The target was a Nudix hydrolase domain-containing protein from Nocardia.

Target sequence: MHPATAAIADLVASITPWDPLEQEHIDRTLAWLASTDDIYRRVPPAVPATHLVAYVVLVDPVDRGVFLGVHRKSGLHLPMGGHVDPGEPPPAAARREALEELGIHPEFDVVGDGPLLLTVTPVTLPQPHTDVSFWYVARGHRDRSYSLDPAEFDGGRWWDLDPGTLPDTDPHLSRFLAKLHHHAAAGR

Starting minibinder sequence: SEVREIVERTDEFLERYGSDPEDEEFNKKWDEFADEILEKFGPGALMYYDLRKQGYSEEEAEEWYRRR

This is the structural model for those sequences.
């Protein structure tokens, strides 16, 4: 096992699972990392068939908001993020994506600098592949404007931290928000 | 039903041809299949399939699909 792969396995093992589905995703991810070092997307869209993604979700815990951009290709309101580059630690990918897509140096002081949620998401579009995604939380300010990469997003806006009022988005976002809420309640 | 056909046809395709993204013949057949599914069932059809594979029930995934 390459040292970079081992470090990512340790990161995954450090995540406290939220629900039975996250426990399943953690177990599958650890088994996958034990089976191969070919874990970074090297040929878009789908090679290798399973590869790492880092989300950096901009959250305002004071004014209770989550920032989502309108993703041009899907029409969904999505958090910022992208694929982890070869040899890149997932937290470094989250910082890079925040700079590239939001123009900020992220502050990871809402839940800490580790990922809040891990998801394993099989997708068929544009071709069949599986995203193993780390969900990082960056501090945002709901009264601040953020410039999004116009190649990927048709603008963005703040939404309330209420799963019942969210737009069409990533199917795991409501689970992310529930875990975020639980984390905040436990830390009070 | 429409949602059952989406799952059955997509499962059948992947069983028959695999899903090796390094196989150029597969990639061409997938593009043709995906276009056919989206033409017949509209946008969101393959997202419905994806939700079923992610562990959502038929009721949960159909609720998502119909909202689109």
């Amino acid at each position: 096992m390459h040292p970079a792969t081992a470090a990512i396995a340790d990161l995954v093992a450090s995540i406290t699972p939220w629900d039975p589905l996250e426990q399943e995703h953690i177990d599958r991810t650890l088994a996958w990392l034990a089976s191969t070092d070919d874990i970074y997307r090297r040929v878009p869209p789908a090679v290798p068939a399973t590869h790492l993604v880092a989300y950096v979700v901009l959250v305002d815990p004071v004014d209770r908001g989550v920032f989502l951009g309108v993703h041009r290709k899907s029409g969904l309101h999505l958090p910022m993020g992208g694929h982890v580059d070869p040899g890149e630690p997932p937290p470094a990918a989250a910082r890079r994506e925040a700079l590239e897509e939001l123009g900020i140096h992220p502050e990871f002081d809402v839940v800490g600098d580790g990922p809040l949620l891990l998801t394993v998401t099989p997708v068929t579009l544009p071709q069949p592949h599986t995203d193993v995604s780390f969900w990082y939380v960056a501090r945002g300010h709901r009264d601040r404007s953020y410039s999004l990469d116009p190649a990927e997003f048709d603008g963005g806006r703040w939404w309330d931290l209420d799963p019942g009022t969210l737009p069409d988005t990533d199917p795991h976002l409501s689970r992310f928000l529930a875990k975020l809420h639980h984390h905040a309640a436990a830390g009070r | 039903s429409e949602v059952r056909e989406i799952v059955e046809r997509t499962d059948e395709f992947l069983e028959r041809y695999g899903s090796d993204p390094e196989d150029e013949e597969f990639n061409k057949k997938w593009d043709e299949f995906a276009d056919e599914i989206l033409e017949k069932f509209g946008p969101g059809a393959l997202m419905y399939y994806d939700l079923r594979k992610q562990g959502y029930s038929e009721e949960e995934a159909e609720e998502w699909y119909r909202r689109r």

Nothing here was measured: every structure and every effect on binding is a computed prediction.

The first candidate carried Glu22→Asn and was predicted to bind the target more loosely than the starting design. Glu22, in a binder loop, had formed a salt bridge with the target's Arg42 and rested against its Val47. The shorter, neutral asparagine lost the bridge and only grazed Val47, suggesting that charge, reach or both mattered here. The starting design remained the baseline.

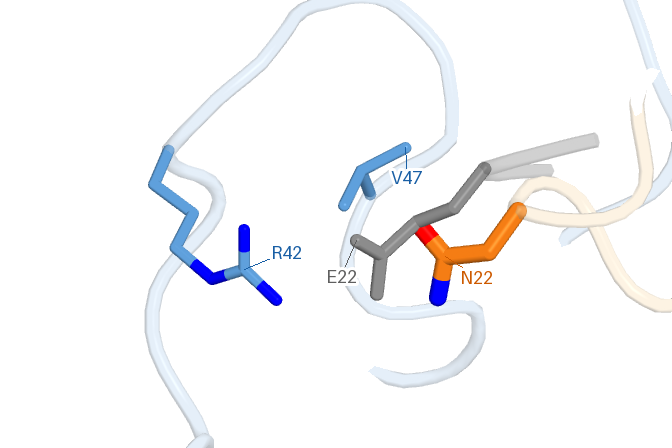
Glu22→Asn near Arg42 and Val47, with the old side chain in gray, the new one in orange and target residues in blue. These views use one predicted model apiece and draw its polar contacts as dashes; only those that persist from model to model count as bonds in the text.

Following Leu14→Phe in the binder's first helix, the modelled complex was more stable. Leucine had lain against the target's Pro128, whereas phenylalanine reached Thr124 as well. The broader aromatic ring probably covered this target loop more fully. Elsewhere, the binder's Asp31 gained a hydrogen bond to the target's Gln127. This candidate became the baseline.

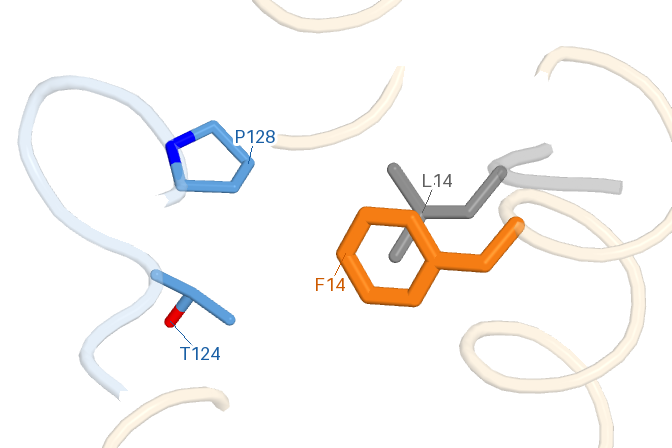
Leu14→Phe beside the target's Thr124 and Pro128.

The predicted outcome of Asp50→Glu with Trp64→Phe was a large loss of binding, and the pair was dropped. Asp50, in the third helix, had contacted the target's Val123 and Thr124, hydrogen bonding to the threonine's backbone and side chain. Trp64, in the fourth, had merely brushed the target's Leu76, Asp168 and Thr169. The candidate could not be placed reliably on the target. Glutamate's extra carbon may have spoiled the hydrogen bond geometry, though neither substitution was tested alone.

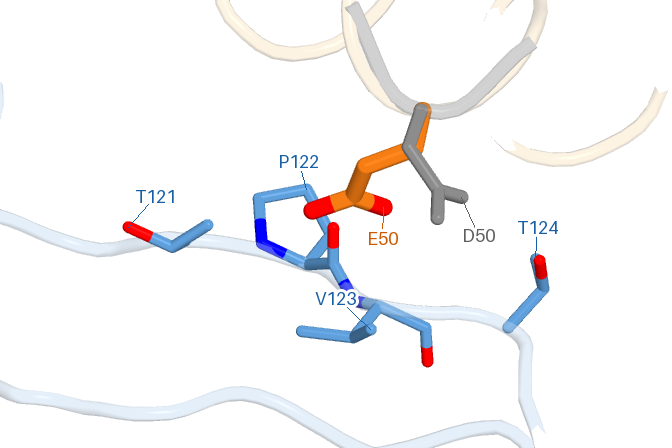
Asp50→Glu, overlaid on the earlier design's pose, with target residues Thr121 through Thr124.

Glu22→Asp and Leu46→Ser were modelled together next, and appeared to impair binding. Aspartate retained the negative charge but made only faint contact with the target's Arg42 and Val47, without the salt bridge. In the third helix, serine still met the target's Leu125, although it offered much less nonpolar surface than leucine. Either shortening could have been responsible, and neither was kept.

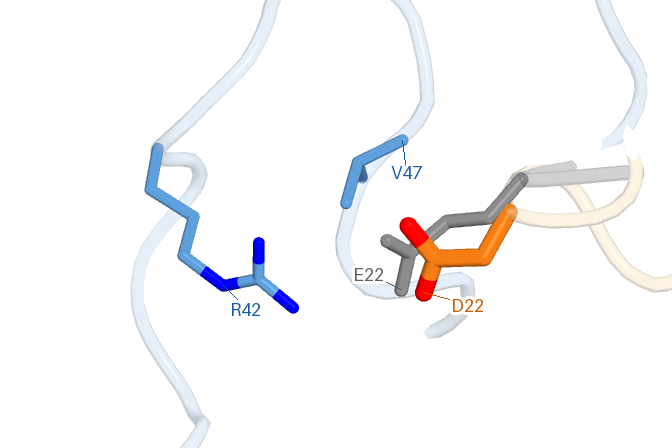
Glu22→Asp near the target's Arg42 and Val47.

Were the binder to take on Pro21→Phe, the calculations indicated, the result would be a severe loss of binding. This loop proline had nestled against the target's Ala46, Val47 and Ala49. With phenylalanine, no dependable binding arrangement emerged. A compact ring that also stiffens the backbone probably suited the site better than a bulky aromatic group, and Pro21 stayed.

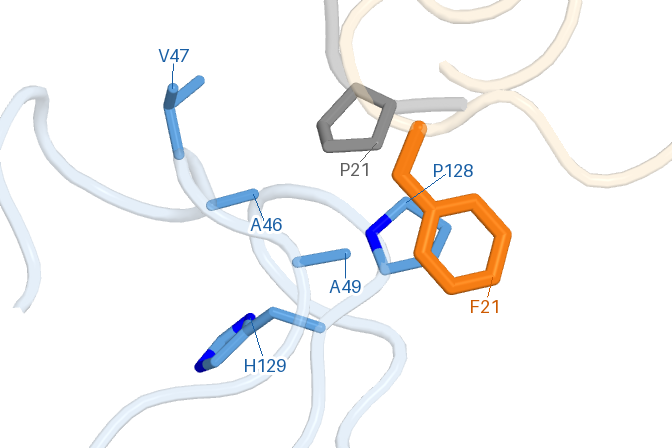
Pro21→Phe with the target's Ala46, Val47, Ala49, Pro128 and His129.

With Phe14→Gln and Asp31→Gln, the binder was predicted to hold the target far more loosely. Gln14 lost the ring's contact with the target's Thr124 and scarcely reached Pro128. Gln31, in the second helix, gave up the hydrogen bond to the target's Gln127 and just skimmed Pro126. The binder's Asn27 bonded to Gln127 instead, apparently without making up for these losses. The baseline was unchanged.

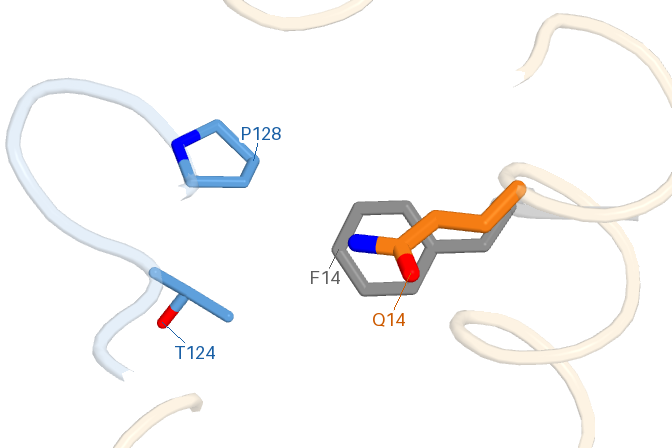
Phe14→Gln beside the target's Thr124 and Pro128.

Following Glu22→Asp and Asn27→Trp, the computed complex was much less stable, and its arrangement too uncertain for new contacts to be read. The pair shortened the salt bridge partner of the target's Arg42 and put a large ring in the second helix, where asparagine had lightly touched the target's Gln127. Lost reach and crowding were both plausible causes. Both substitutions were discarded.

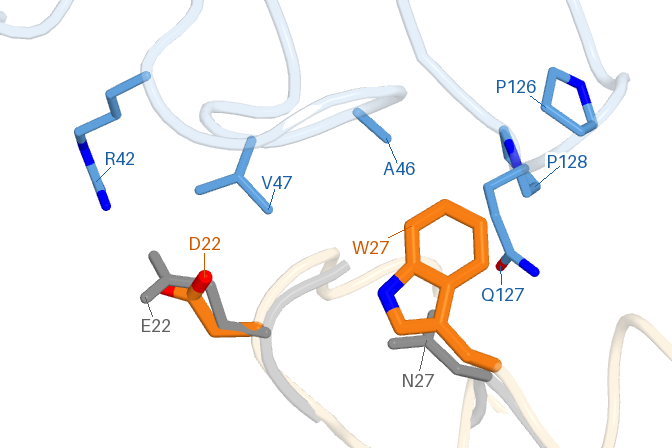
Asn27→Trp and Glu22→Asp, overlaid on the earlier design's pose, with the target's Arg42, Ala46, Val47 and Pro126 through Pro128.

The outcome of Ala34→Lys with Met47→Arg was a predicted gain in binding. In the second helix, alanine had hardly reached the target's Leu125, whereas lysine lay against it and hydrogen bonded to the backbone of Pro126. In the third, methionine had made no lasting contact, whereas arginine met the target's Leu76 and bonded to the backbone of Thr169. Both side chains offer a hydrocarbon stem for packing and a tip that can donate to a backbone carbonyl. They entered the baseline together, their separate contributions unresolved.

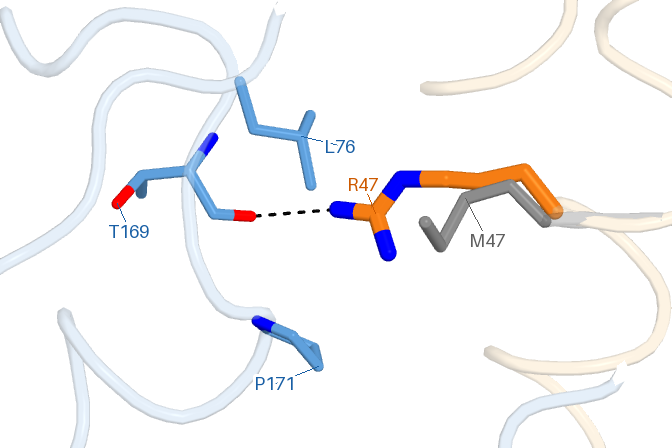
Met47→Arg with the target's Leu76, Thr169 and Pro171.

The next model combined Leu38→Glu with Gln54→Ser, which appeared to enhance binding. Leu38, in the second helix, had no persistent target contact, and glutamate only brushed the target's Leu125. Gln54, in the third helix, had contacted the target's Thr121, Pro122 and Pro171 and bonded to the Pro122 backbone; serine kept just the Pro171 contact. The binder's Lys34 also lost its bond to Pro126. The contacts thus did not explain the gain, but the pair was carried forward.

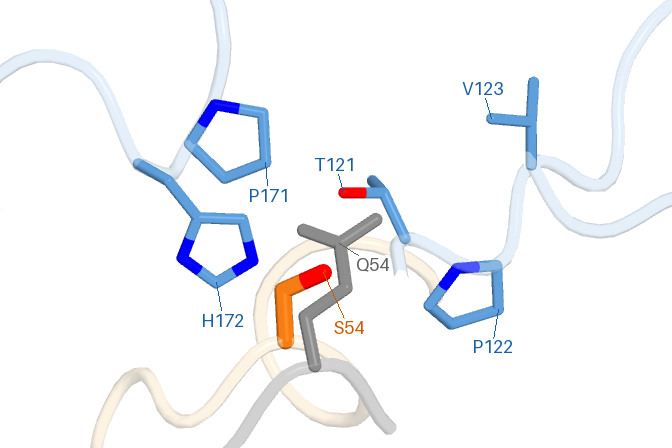
Gln54→Ser with the target's Thr121, Pro122, Val123, Pro171 and His172.

Were Arg47→Leu adopted, the expected result would be a large loss of binding. Leucine barely reached the target's Leu76, and its side chain could not replace arginine's hydrogen bond to the Thr169 backbone. Since methionine had also failed to engage here, the position seemed to need length and a polar tip more than hydrophobicity. Arg47 was retained.

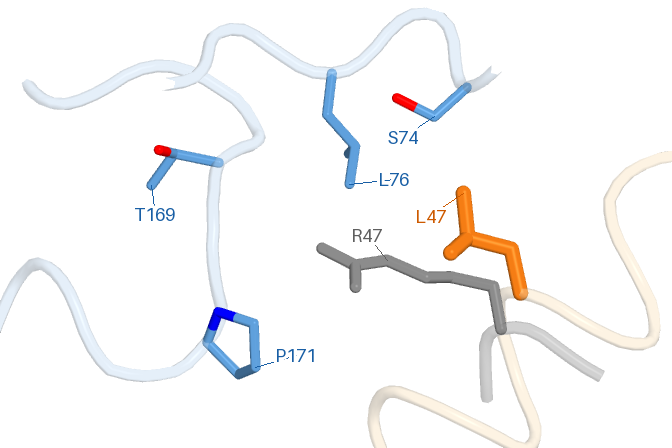
Arg47→Leu with the target's Ser74, Leu76, Thr169 and Pro171.

Carrying Glu22→Asp alone, the binder was predicted to bind far more loosely than the baseline. Aspartate held on to neither Arg42 nor Val47 of the target. The binder's Pro21 also lost Ala49, and its Trp30 and Asp31 lost their interactions with Gln127. New contacts, from the binder's Asn27 to Gln127 and its Asp50 and Lys53 to Pro122, did not compensate. With the charge preserved, the result pointed to glutamate's reach, and Glu22 stayed.

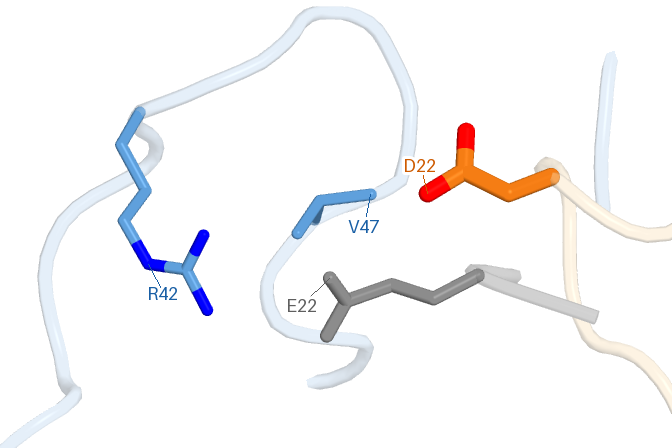
Glu22→Asp alongside the target's Arg42 and Val47.

Following Glu38→Val, the modelled complex was far less stable, so glutamate was kept. Valine lost only a slight touch on the target's Leu125, too little to explain the result. Farther away, the binder's Glu22 lost its salt bridge, Pro21 lost the target's Ala49 and Trp30 lost Gln127, while Asn27, Lys34 and Lys53 picked up contacts. Valine's branched side chain is less suited to helices and may have shifted the binder's fit indirectly.

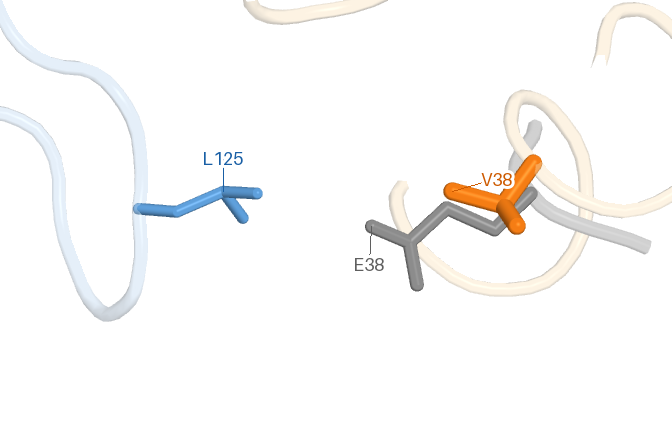
Glu38→Val near the target's Leu125.

The computed outcome of Phe26→Leu with Trp30→Gln was a steep loss of binding, with no credible placement on the target. In the second helix, Phe26 had rested on the target's Pro128, while Trp30 had covered Thr124, Gln127 and Pro128 and hydrogen bonded to the Pro126 backbone. Aromatic faces stack well against proline, so removing both rings probably dismantled much of the grip on this loop. The baseline stood.

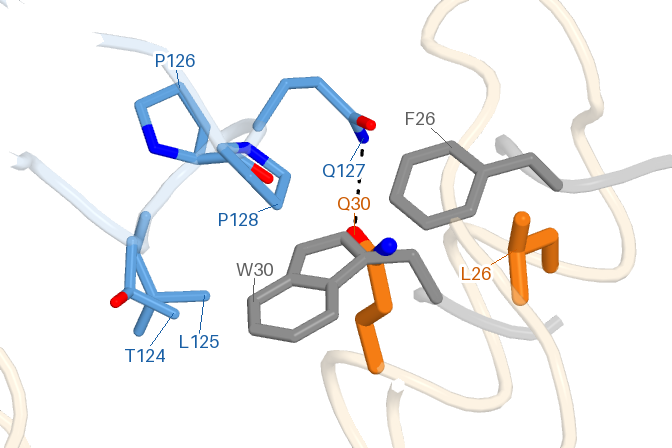
Trp30→Gln and Phe26→Leu with target residues Thr124 through Pro128.

When Leu46→Ala was modelled, it appeared to impair binding sharply. Alanine still contacted the target's Leu125, but the binder's Arg47 and Trp64 lost their hydrogen bonds to Thr169 and Asp168, respectively, even as Lys34 regained its bond to Pro126. Leucine's bulk may have both buried Leu125 and positioned the third helix, which would also fit the earlier serine result. Leu46 remained.

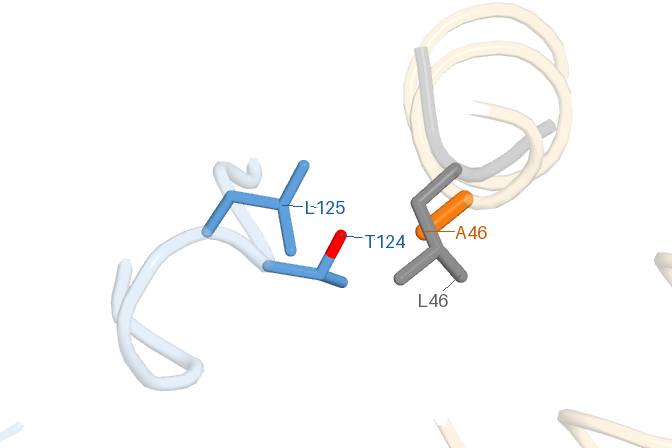
Leu46→Ala with the target's Thr124 and Leu125.

Were the binder to take on Ser54→Asn and Tyr56→Arg, the predicted result would be no real change in binding. Asparagine kept the target's Pro171 and added packing and a backbone hydrogen bond at Pro122, while the binder's Lys34 again bonded to Pro126. In the following binder loop, however, Tyr56 had lain against Pro171 and bonded to its backbone, whereas arginine only skimmed Asp170 and Pro171. Gains and losses may have cancelled, and the baseline was retained.

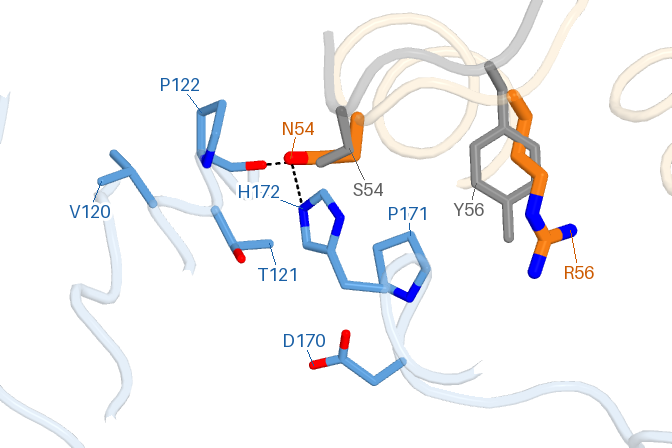
Ser54→Asn and Tyr56→Arg with target residues Val120 through Pro122 and Asp170 through His172.

With Phe26→Leu and Ser54→Asp, the binder was expected to hold the target much more loosely. Leucine failed to maintain the contact with the target's Pro128. Aspartate added Pro122 and His172 to serine's Pro171 contact, but the binder's Asp31 and Trp64 lost their hydrogen bonds to Gln127 and Asp168. The missing ring or the cost of a charge among prolines could have been responsible. Neither substitution was kept.

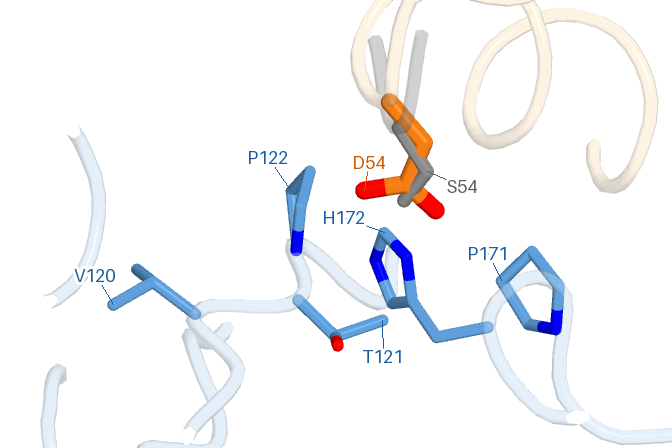
Ser54→Asp with the target's Val120, Thr121, Pro122, Pro171 and His172.

Following Arg47→Thr and Tyr49→Phe, the predicted complex was markedly less stable, and the pair was set aside. Threonine lost the target's Leu76 and Thr169, while Phe49, also in the third helix, met Thr124 as tyrosine had. The binder's Phe14, Leu46 and Ser54 lost their packing partners Thr124, Leu125 and Pro171, and new contacts formed with the target's Pro122 and His25. Given the leucine result at position 47, losing arginine was the likelier cause.

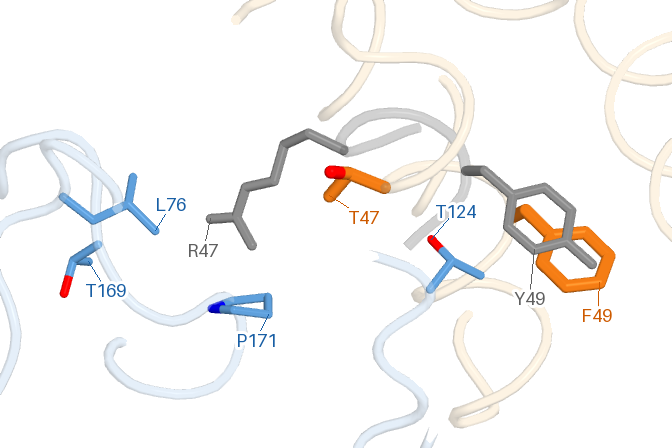
Arg47→Thr and Tyr49→Phe with the target's Leu76, Thr124, Thr169 and Pro171.

The outcome of Asp50→Asn with Lys53→Phe, both in the third helix, was a large predicted loss of binding, and no trustworthy complex emerged. Asparagine matched aspartate's size but replaced an accepting oxygen with a donating amide group, possibly upsetting the hydrogen bonding to the target's Thr124. Phenylalanine added bulk where lysine had just grazed the target's Pro122. The effects could not be separated, and neither substitution was adopted.

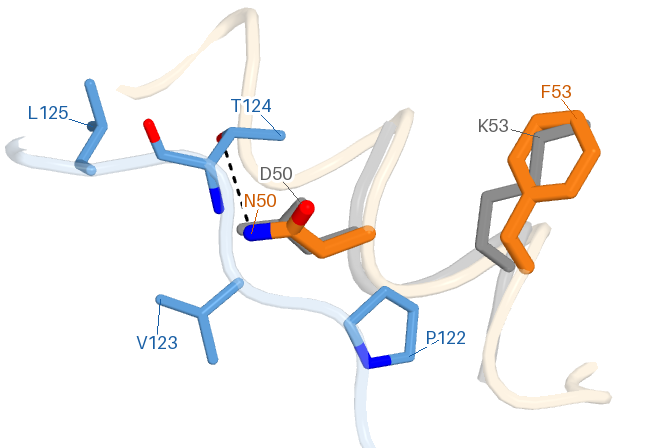
Asp50→Asn and Lys53→Phe with target residues Pro122 through Leu125.

The best design overall carried Leu14→Phe, Ala34→Lys, Leu38→Glu, Met47→Arg and Gln54→Ser. It was predicted to bind far better than the starting design, through a confidently modelled interface.

Final sequence: SEVREIVERTDEFFERYGSDPEDEEFNKKWDEFKDEIEEKFGPGALRYYDLRKSGYSEEEAEEWYRRR

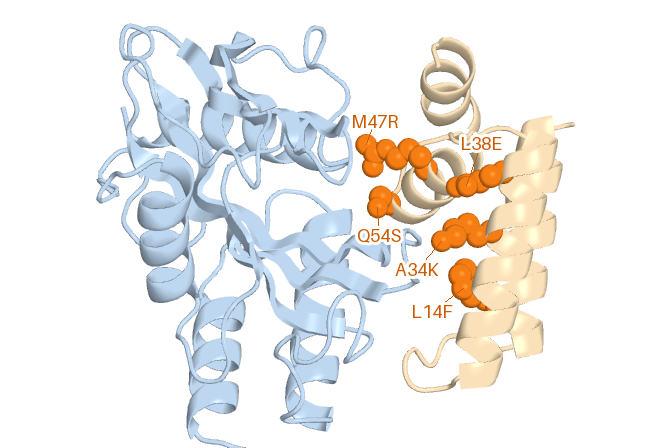
The final complex, with the target in pale blue, the binder in pale orange and side chains differing from the start as orange spheres.

The predictions favored a binder that enclosed the target's loop from Thr124 to Pro128. That meant aromatic rings at binder positions 14, 26 and 30, a full-sized hydrophobic side chain at 46 against Leu125, and aspartate at 50 to hydrogen bond with Thr124. The binder's Asp31, Lys34 and Tyr49 added contacts, although the evidence for positions 26, 30, 31, 34, 49 and 50 came only from paired substitutions.

Beyond that loop, the models favored a compact proline at binder position 21 against the target's Ala46, Val47 and Ala49, glutamate at 22 to reach Arg42, and arginine at 47 to engage Leu76 and the Thr169 backbone. The binder's Ser54 and Tyr56 met Pro171, and its Trp64 met Asp168. Glutamate was preferred to valine at 38, for reasons its own contacts left unclear.

The predictions argued against shortening the side chains at 22, 46 or 47, putting a bulky aromatic at 21, or stripping away the rings around the target's Pro128. Even a conservative exchange of glutamate for aspartate could be costly, and additional contacts did not reliably mean stronger predicted binding.